User: The last residue of this target, regulatory protein RecX from Bacteroidota, is a glutamate, and a nanobody is modelled with a cluster of side chains around it.

Target: MILQKPFPGKEIALQKLQRYCAFQERCHQEVRQKLYELSVYGDLQEEIVAELISENFLNEERFARTYARGKFRTRSWGRIRIQQELKQRKVSEYCIRKGMEEIEEEEYLKALQKIIAKKQAELAGEEEFAARQKTAQYAMRKGFESELIWAILRE

Starting nanobody: QVQLVESGGALVQPGGSLRLSCAASGFTVSFALMRWYRQAPGKEREWVAGINFVGGITKYEDSVKGRFTISRDDARNTVYLQMNSLKPEDTAVYYCAKLSVGPRGTVFYYWGQGTQVTVSS

Predicted structure:
Amino acid sequence: MILQKPFPGKEIALQKLQRYCAFQERCHQEVRQKLYELSVYGDLQEEIVAELISENFLNEERFARTYARGKFRTRSWGRIRIQQELKQRKVSEYCIRKGMEEIEEEEYLKALQKIIAKKQAELAGEEEFAARQKTAQYAMRKGFESELIWAILRE
Amino acid sequence: QVQLVESGGALVQPGGSLRLSCAASGFTVSFALMRWYRQAPGKEREWVAGINFVGGITKYEDSVKGRFTISRDDARNTVYLQMNSLKPEDTAVYYCAKLSVGPRGTVFYYWGQGTQVTVSS
Repeated sequence: MILQKPFPGKEIALQKLQRYCAFQERCHQEVRQKLYELSVYGDLQEEIVAELISENFLNEERFARTYARGKFRTRSWGRIRIQQELKQRKVSEYCIRKGMEEIEEEEYLKALQKIIAKKQAELAGEEEFAARQKTAQYAMRKGFESELIWAILRE
Repeated sequence: QVQLVESGGALVQPGGSLRLSCAASGFTVSFALMRWYRQAPGKEREWVAGINFVGGITKYEDSVKGRFTISRDDARNTVYLQMNSLKPEDTAVYYCAKLSVGPRGTVFYYWGQGTQVTVSS
């Protein structure tokens, strides 16, 4: 259930959205949802979104880059999961590709190898084939590519 | 630009030994997933050995286990394959490879030119 507040007027709504975007990078979906909660719809919603873009409070590419870097570095998410989450947020394919550029190959491979090594250590008492399968499943849930995971596990 | 240059391939008798070298440039082997592959005439290229940079873990294909040793020299940016107790079935072109992934998640390998190893009487 989404709670809505009375429309506070255009100027106040814009100020609230400026603070909302300044606190944290936002995608268009988040901004539109926040405007909806302030009873801002239609042409006025589009006008406020355009103003936020023109003032550089809202930038889809900057959001995608910040999101990808953040989720990779703090949660150790792989590219598949990051891309899925960005797509769910209605981020354009172009901006998703730009976001993936924030993840360097060396750092990506290092993170995946650490995840694999740690999981294999946790499973050291298990049969080799079963441990390998569980390790692959864990890394895939983190969002890493299956072909890459298996290349590291088998070679 | 990533480059891999293999050397050390030769003609040896069964039971002999060889050490292959893979000189790398354009990247640091200590932060890479390095592999040795081989391809015998009429066969597909097959994995032989690998070394990972986390923990320095080494792995080997079953038929070479105990006879081959992969290692790396970080100061020389070089990967080695020490091959002992060589058999005629080890006859192949040996390739050094770097396992890589692009920003779209595509897995691919950089390959060297290969070095010929021939084991015969």

How do they fit together?

Model: Every structure and binding effect discussed here is computed rather than measured. Numbering runs sequentially along each chain, without an antibody scheme.

That glutamate, RecX Glu155, meets the nanobody's Arg35, Tyr37, Trp47, Lys59 and Tyr109. CDR1 and CDR2 lie against the target helix carrying Leu109 and Gln113, while CDR3 reaches target Glu105 and Leu148. Each nanobody mutant is made from the current lead and compared with it, beginning with this sequence.

User: If K98Y+L99W were the only difference, would binding remain the same?

Model: No, it is predicted to decrease sharply. In CDR3, Lys98 forms a salt bridge with target Glu105, and Leu99 rests against target Leu148 and Ala151. The mutant cannot be placed reliably. Lost charge pairing and excess bulk are both plausible causes, but their effects cannot be separated.

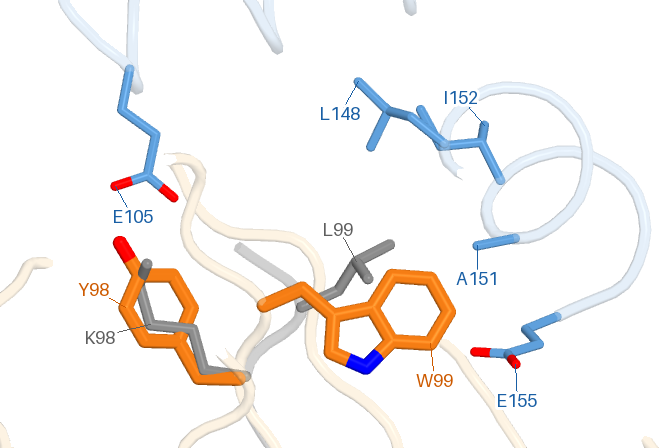
K98Y+L99W is overlaid on the earlier pose, with old side chains gray, new ones orange, and target residues, including Glu105, Leu148 and Ala151, blue. Here and below, any dashes link polar atoms that lie close in one sampled model; only those that persist from model to model count as bonds in the text.

User: Is F53I+R104S neutral as far as binding goes?

Model: No, it is predicted to be highly beneficial, and this becomes the current lead. Ile53 in CDR2 preserves phenylalanine's packing against target Leu109 and Lys110 and its backbone hydrogen bond to Gln113. In CDR3, Arg104 sits near target Arg97, whereas serine just grazes Gln83. Relief of repulsion between the arginines may contribute, though neither mutation is tested alone.

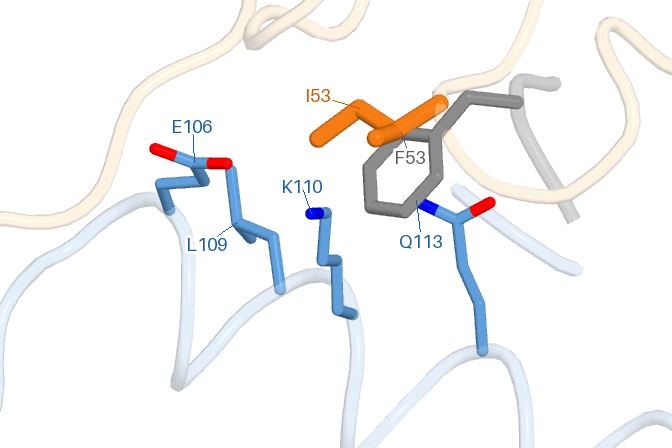
F53I is shown beside target Leu109, Lys110 and Gln113.

User: How would P103E+G105H change the interaction?

Model: It is expected to weaken it. His105 reaches further than glycine, lying against target Arg79 and Ile80 and hydrogen bonding to Gln83 and Glu145. However, Glu103 loses proline's backbone bond to target Arg79, and binder Val101 loses its own to Glu105. The new contacts apparently fail to repay the disturbance to CDR3.

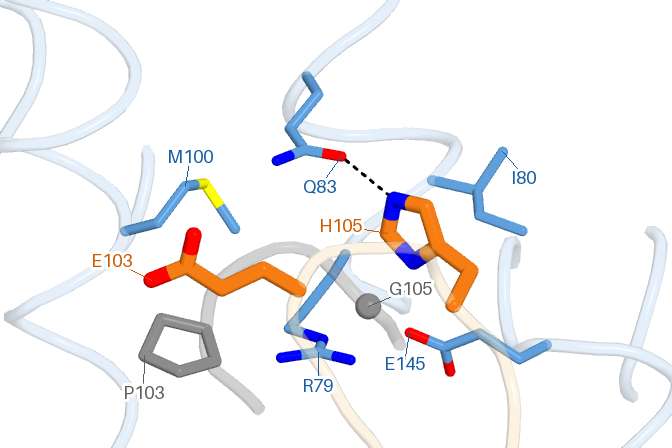
P103E+G105H is shown with target Arg79, Ile80, Gln83 and Glu145.

User: Would I53V+V107A be a gain or a loss for binding?

Model: A large predicted loss, with no dependable model of the complex. Both mutations shorten hydrophobic side chains: Ile53 covers target Leu109 and Lys110, and CDR3's Val107 covers target Glu147 and Leu148. Poorer packing at either patch could be responsible.

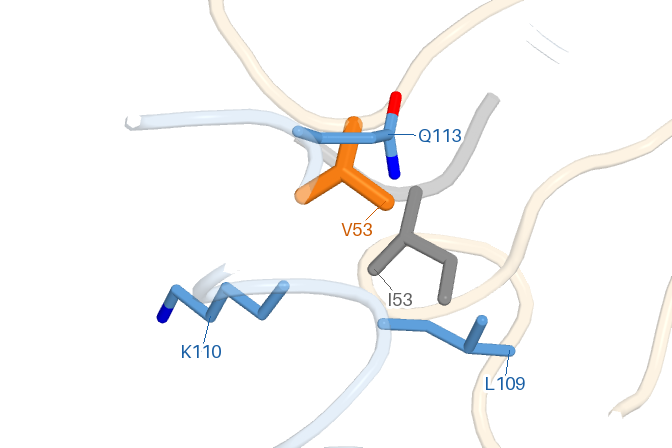
I53V is shown near target Leu109, Lys110 and Gln113.

User: Would you expect K59I+V101R to destabilise the complex?

Model: Yes, severe destabilisation is predicted, and the mutant's placement is uncertain. Lys59 in CDR2 hydrogen bonds to the backbone of target Ile152 and Leu153, which an isoleucine side chain cannot do. Val101 nestles against target Tyr108 and Leu148, a hydrophobic spot that probably suits a long, charged arginine poorly.

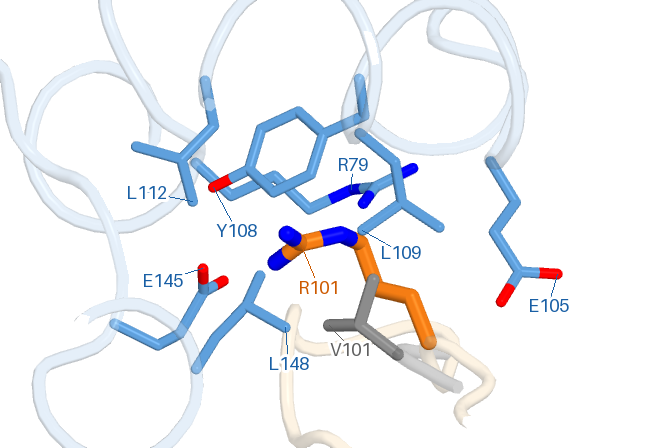
V101R is overlaid on the earlier pose near target Glu105, Tyr108 and Leu148.

User: Before I order F31N, does it hurt binding?

Model: No, it is predicted to be essentially neutral, so the current lead stays. Phe31 in CDR1 leans on target Glu106. Asparagine keeps that contact and adds hydrogen bonds to Glu106 and Lys110. Such bonds may bring little because they replace bonds to water.

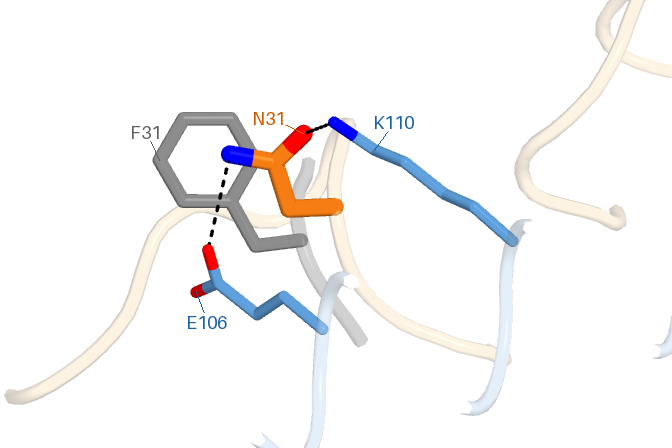
F31N is shown beside target Glu106 and Lys110.

User: With V101K+G105H as the only difference, would binding stay the same?

Model: No, predicted binding falls steeply, and no reliable arrangement emerges. Lysine puts a charge where Val101 meets target Tyr108 and Leu148, while histidine adds bulk where Gly105 skims target Arg79 and Glu145. This echoes the earlier Arg101 and His105 mutants, without showing which mutation costs more.

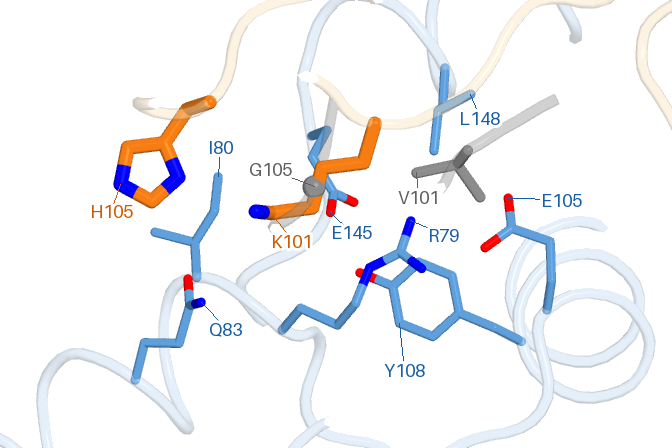
V101K+G105H is shown with target Arg79, Tyr108, Glu145 and Leu148.

User: Is F31G a neutral change?

Model: No, it is computed to be beneficial, and it joins the current lead. Glycine gives up the ring's packing and hardly reaches target Glu106, so contacts do not explain the gain. Since asparagine merely matches phenylalanine here, glycine's small size or backbone freedom may help CDR1 settle.

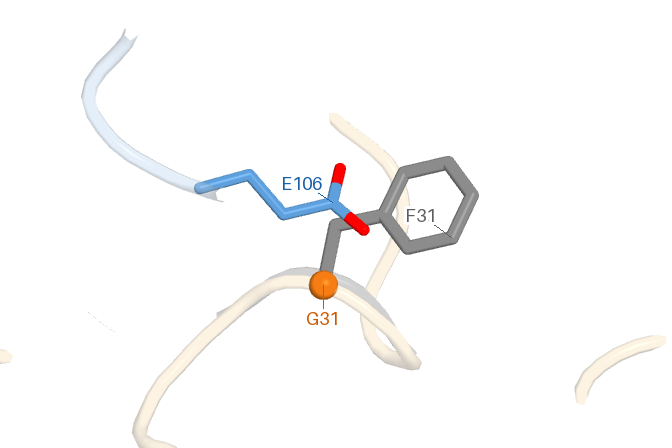
F31G is shown next to target Glu106.

User: What would S100R+P103Y do to the interaction?

Model: It would greatly weaken it, according to the prediction. Ser100's hydrogen bond to target Glu105 gives way to a glancing contact, despite arginine's complementary charge. Tyr103 loses proline's backbone bond to target Arg79 and only brushes Gln83. Binder Leu99 also leaves target Leu148 and Ala151, suggesting that the larger residues displace CDR3.

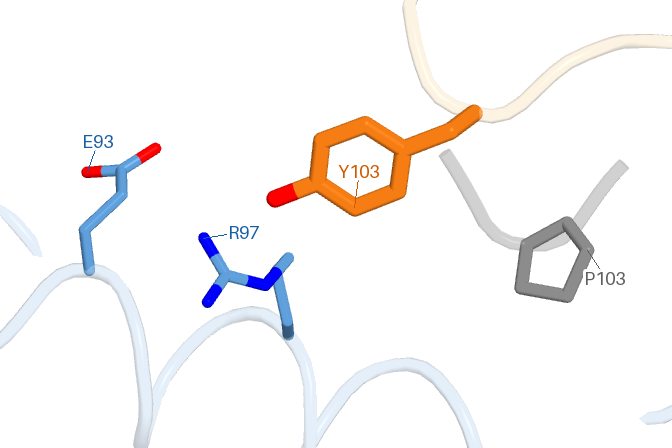
P103Y is shown near target Glu93 and Arg97, with the old binder overlaid on the new pose.

User: Is G55D+G102L a gain or a loss?

Model: A predicted gain, and both mutations enter the current lead. Position 55 in CDR2 has no stable target contact either way, and position 102 in CDR3 still only grazes target Arg79. Elsewhere, binder Leu33 and Asn52 gain contacts with target Gln113 as Val54 stops packing against it. Binder Pro103 trades its bond to Arg79 for packing against target Met100. The benefit may therefore be indirect, and could come from either mutation.

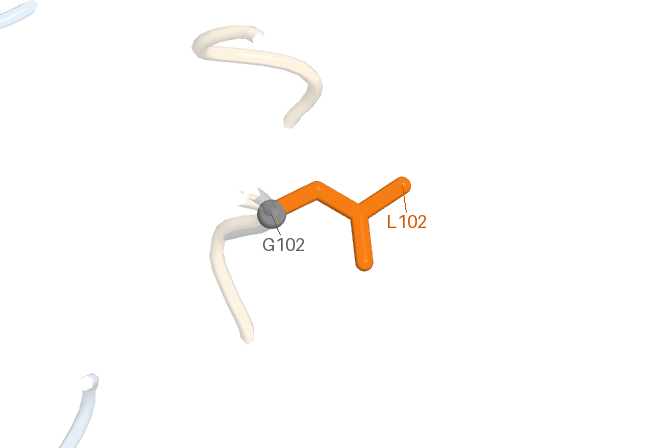
G102L is shown with no target residue close enough to draw.

User: Would you expect L99F to destabilise the complex?

Model: Yes, the modelled complex is less stable. Phenylalanine still meets target Leu148 and Ala151, but binder Val107 loses Leu148, and binder Leu33 and Asn52 lose Gln113. This single mutation suggests that hydrophobicity is not enough at position 99: a larger, rigid ring seems to shift the surrounding interface.

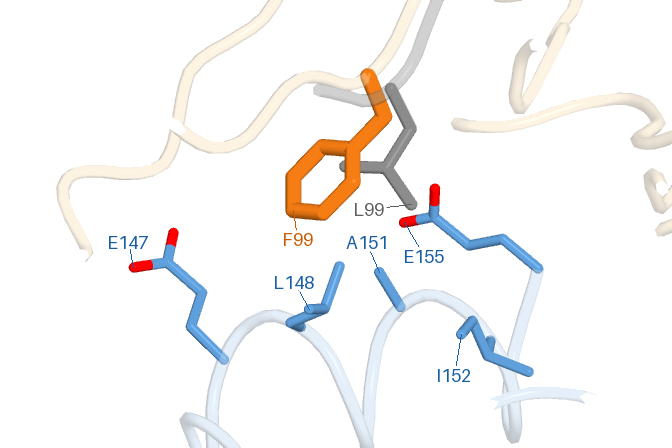
L99F is shown against target Leu148, Ala151 and Ile152.

User: Before V54G+L99W goes on the order sheet, does it hurt binding?

Model: Yes, predicted binding suffers badly. Gly54 in CDR2 loses valine's packing against target Lys110 and Lys114 and its backbone bond to Gln113. Trp99 keeps target Ala151 but loses Leu148. That fits a preference for leucine over aromatics at 99, although the missing valine may also matter.

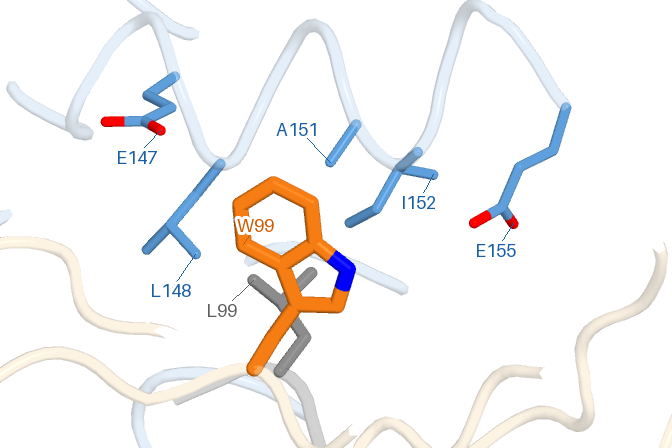
L99W is shown with target Leu148, Ala151 and Ile152.

User: If only V101H+L102Y changed, would binding hold steady?

Model: No, it is expected to decrease. His101 retains valine's contacts with target Glu105, Tyr108 and Leu148, adding a hydrogen bond to Arg79 and packing against Leu109. Tyr102, like leucine, scarcely meets Arg79. Meanwhile binder Leu33, Leu99 and Pro103 lose packing against Gln113, Leu148 and Met100 respectively, so accommodating the rings may cost more than it returns.

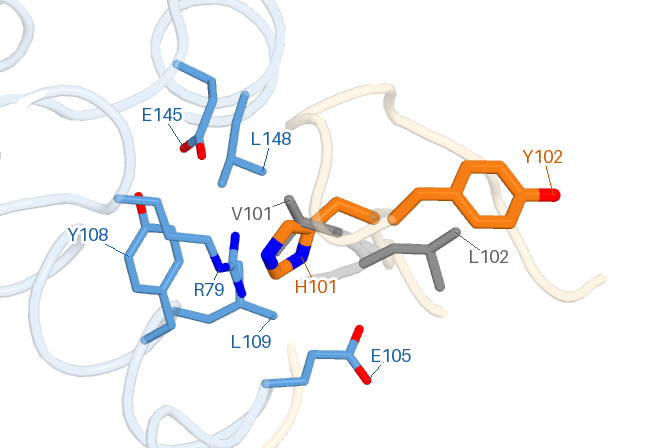
V101H+L102Y is shown among target Arg79, Glu105, Tyr108 and Leu148.

User: Is G105R+Y109F neutral for binding?

Model: No, it is predicted to be strongly detrimental. Arg105 gains a hydrogen bond to target Gln83, but Phe109 in CDR3 lacks the hydroxyl that bonds to target Glu155. Binder Tyr37 and Lys59 lose their Glu155 contacts too. The hydroxyl may help organise that cluster, though the arginine could share the blame.

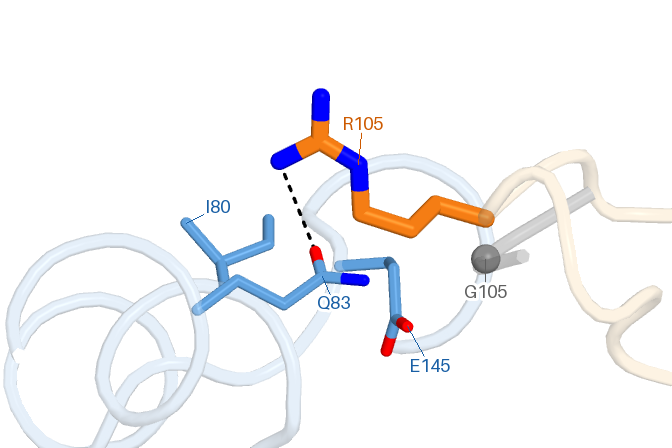
G105R is shown near target Ile80, Gln83 and Glu145.

User: How would A32S+L102S change the interaction?

Model: It is predicted to change little, and the current lead stays. Position 32 in CDR1 makes no lasting target contact as alanine or serine. Ser102 replaces leucine's faint contact with a backbone hydrogen bond to target Arg79, so leucine itself seems dispensable there.

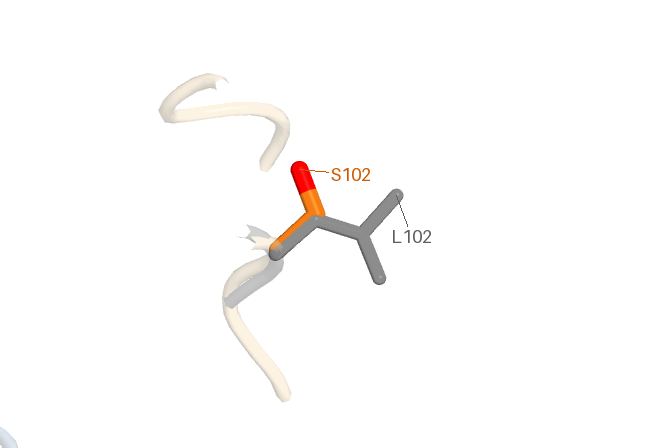
L102S is shown with no target residue near enough to draw.

User: Would D55G+T106I be a gain or a loss?

Model: A large computed loss, which the contacts do not explain: neither position engages the target steadily, before or after. Removing CDR2's aspartate or making CDR3's threonine hydrophobic might alter overall charge balance or loop shape, but that is conjecture.

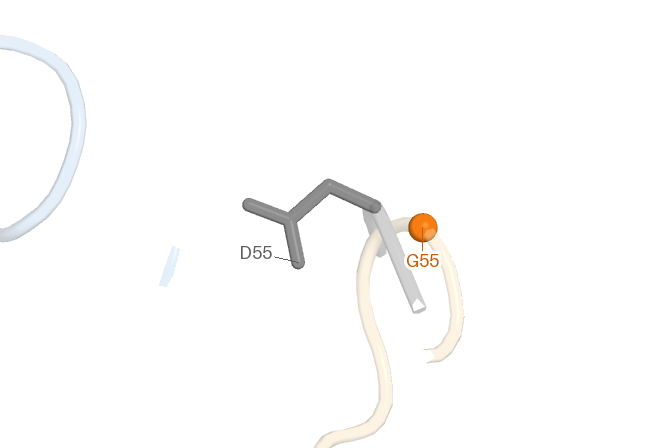
D55G is shown without target residues, as none lies close enough.

User: Would you expect L102F+P103Y to destabilise the complex?

Model: Yes, the predicted destabilisation is large. Phe102 gains a backbone bond to target Arg79, while Tyr103 lies against target Arg97 and Met100 instead of proline's Met100 and Glu101. Binder Val101 loses its bond to Glu105 and its packing against Tyr108, and binder Leu99 loses Leu148. Again, changes at CDR3's tip appear to unseat the residues just before it.

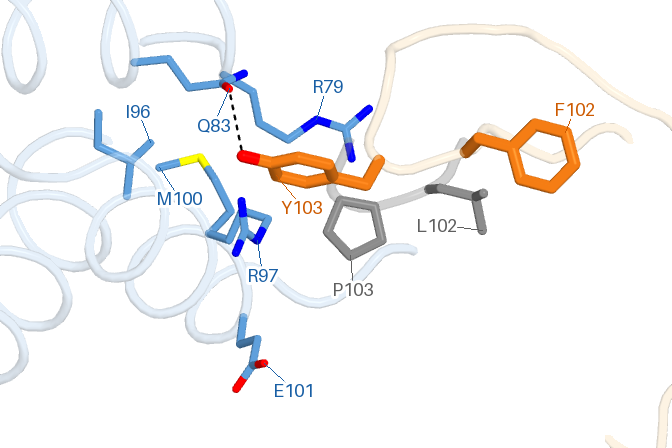
L102F+P103Y is shown with target Arg79, Arg97, Met100 and Glu101.

User: Which design comes out best overall?

Model: The one carrying F31G+F53I+G55D+G102L+R104S. It is predicted to bind far better than the start, and its interface is modelled with confidence.

Its sequence: QVQLVESGGALVQPGGSLRLSCAASGFTVSGALMRWYRQAPGKEREWVAGINIVDGITKYEDSVKGRFTISRDDARNTVYLQMNSLKPEDTAVYYCAKLSVLPSGTVFYYWGQGTQVTVSS

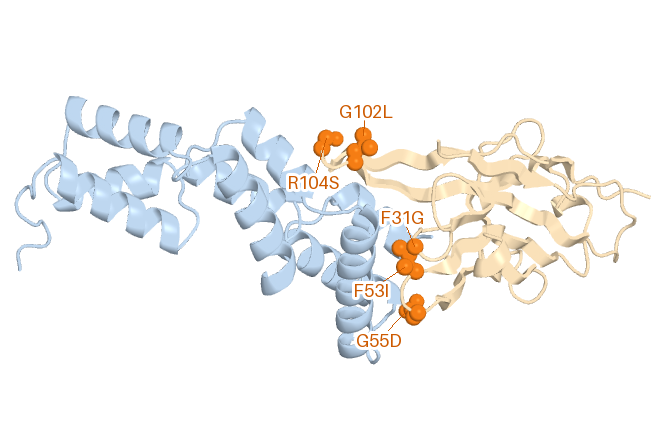
The whole complex is shown with RecX pale blue, the nanobody pale orange, and side chains that differ from the start as orange spheres.

User: What does this target want from a binder?

Model: The predictions favor polar partners for its glutamates. Target Glu155 takes a salt bridge from Arg35, hydrogen bonds from Tyr37 and Tyr109, and packing from Trp47 and Lys59, which also bonds to the nearby target backbone. Target Glu105 pairs with Lys98, Ser100 and the backbone of Val101.

Along the helices, they favor modest aliphatic side chains. Binder Leu99, Val101 and Val107 surround target Leu148, while Leu33, Ile53 and Val54 cover the target stretch from Leu109 to Lys114, with Asn52 bonding to Gln113. The preferred loops also carry Gly31, Asp55, Pro103, Ser104, Gly105 and Thr106. Only positions 31 and 99 are tested singly, so the other preferences rest on paired mutations or modelled contacts.

The predictions argue against aromatics at binder position 99, long positive side chains at 101, extra bulk at 100, 103 or 105, and possibly positive charge near target Arg97. They also disfavor trimming the hydrophobic contacts or stripping polar groups from around Glu155. An added hydrogen bond is not expected to help when it comes at the expense of these existing contacts.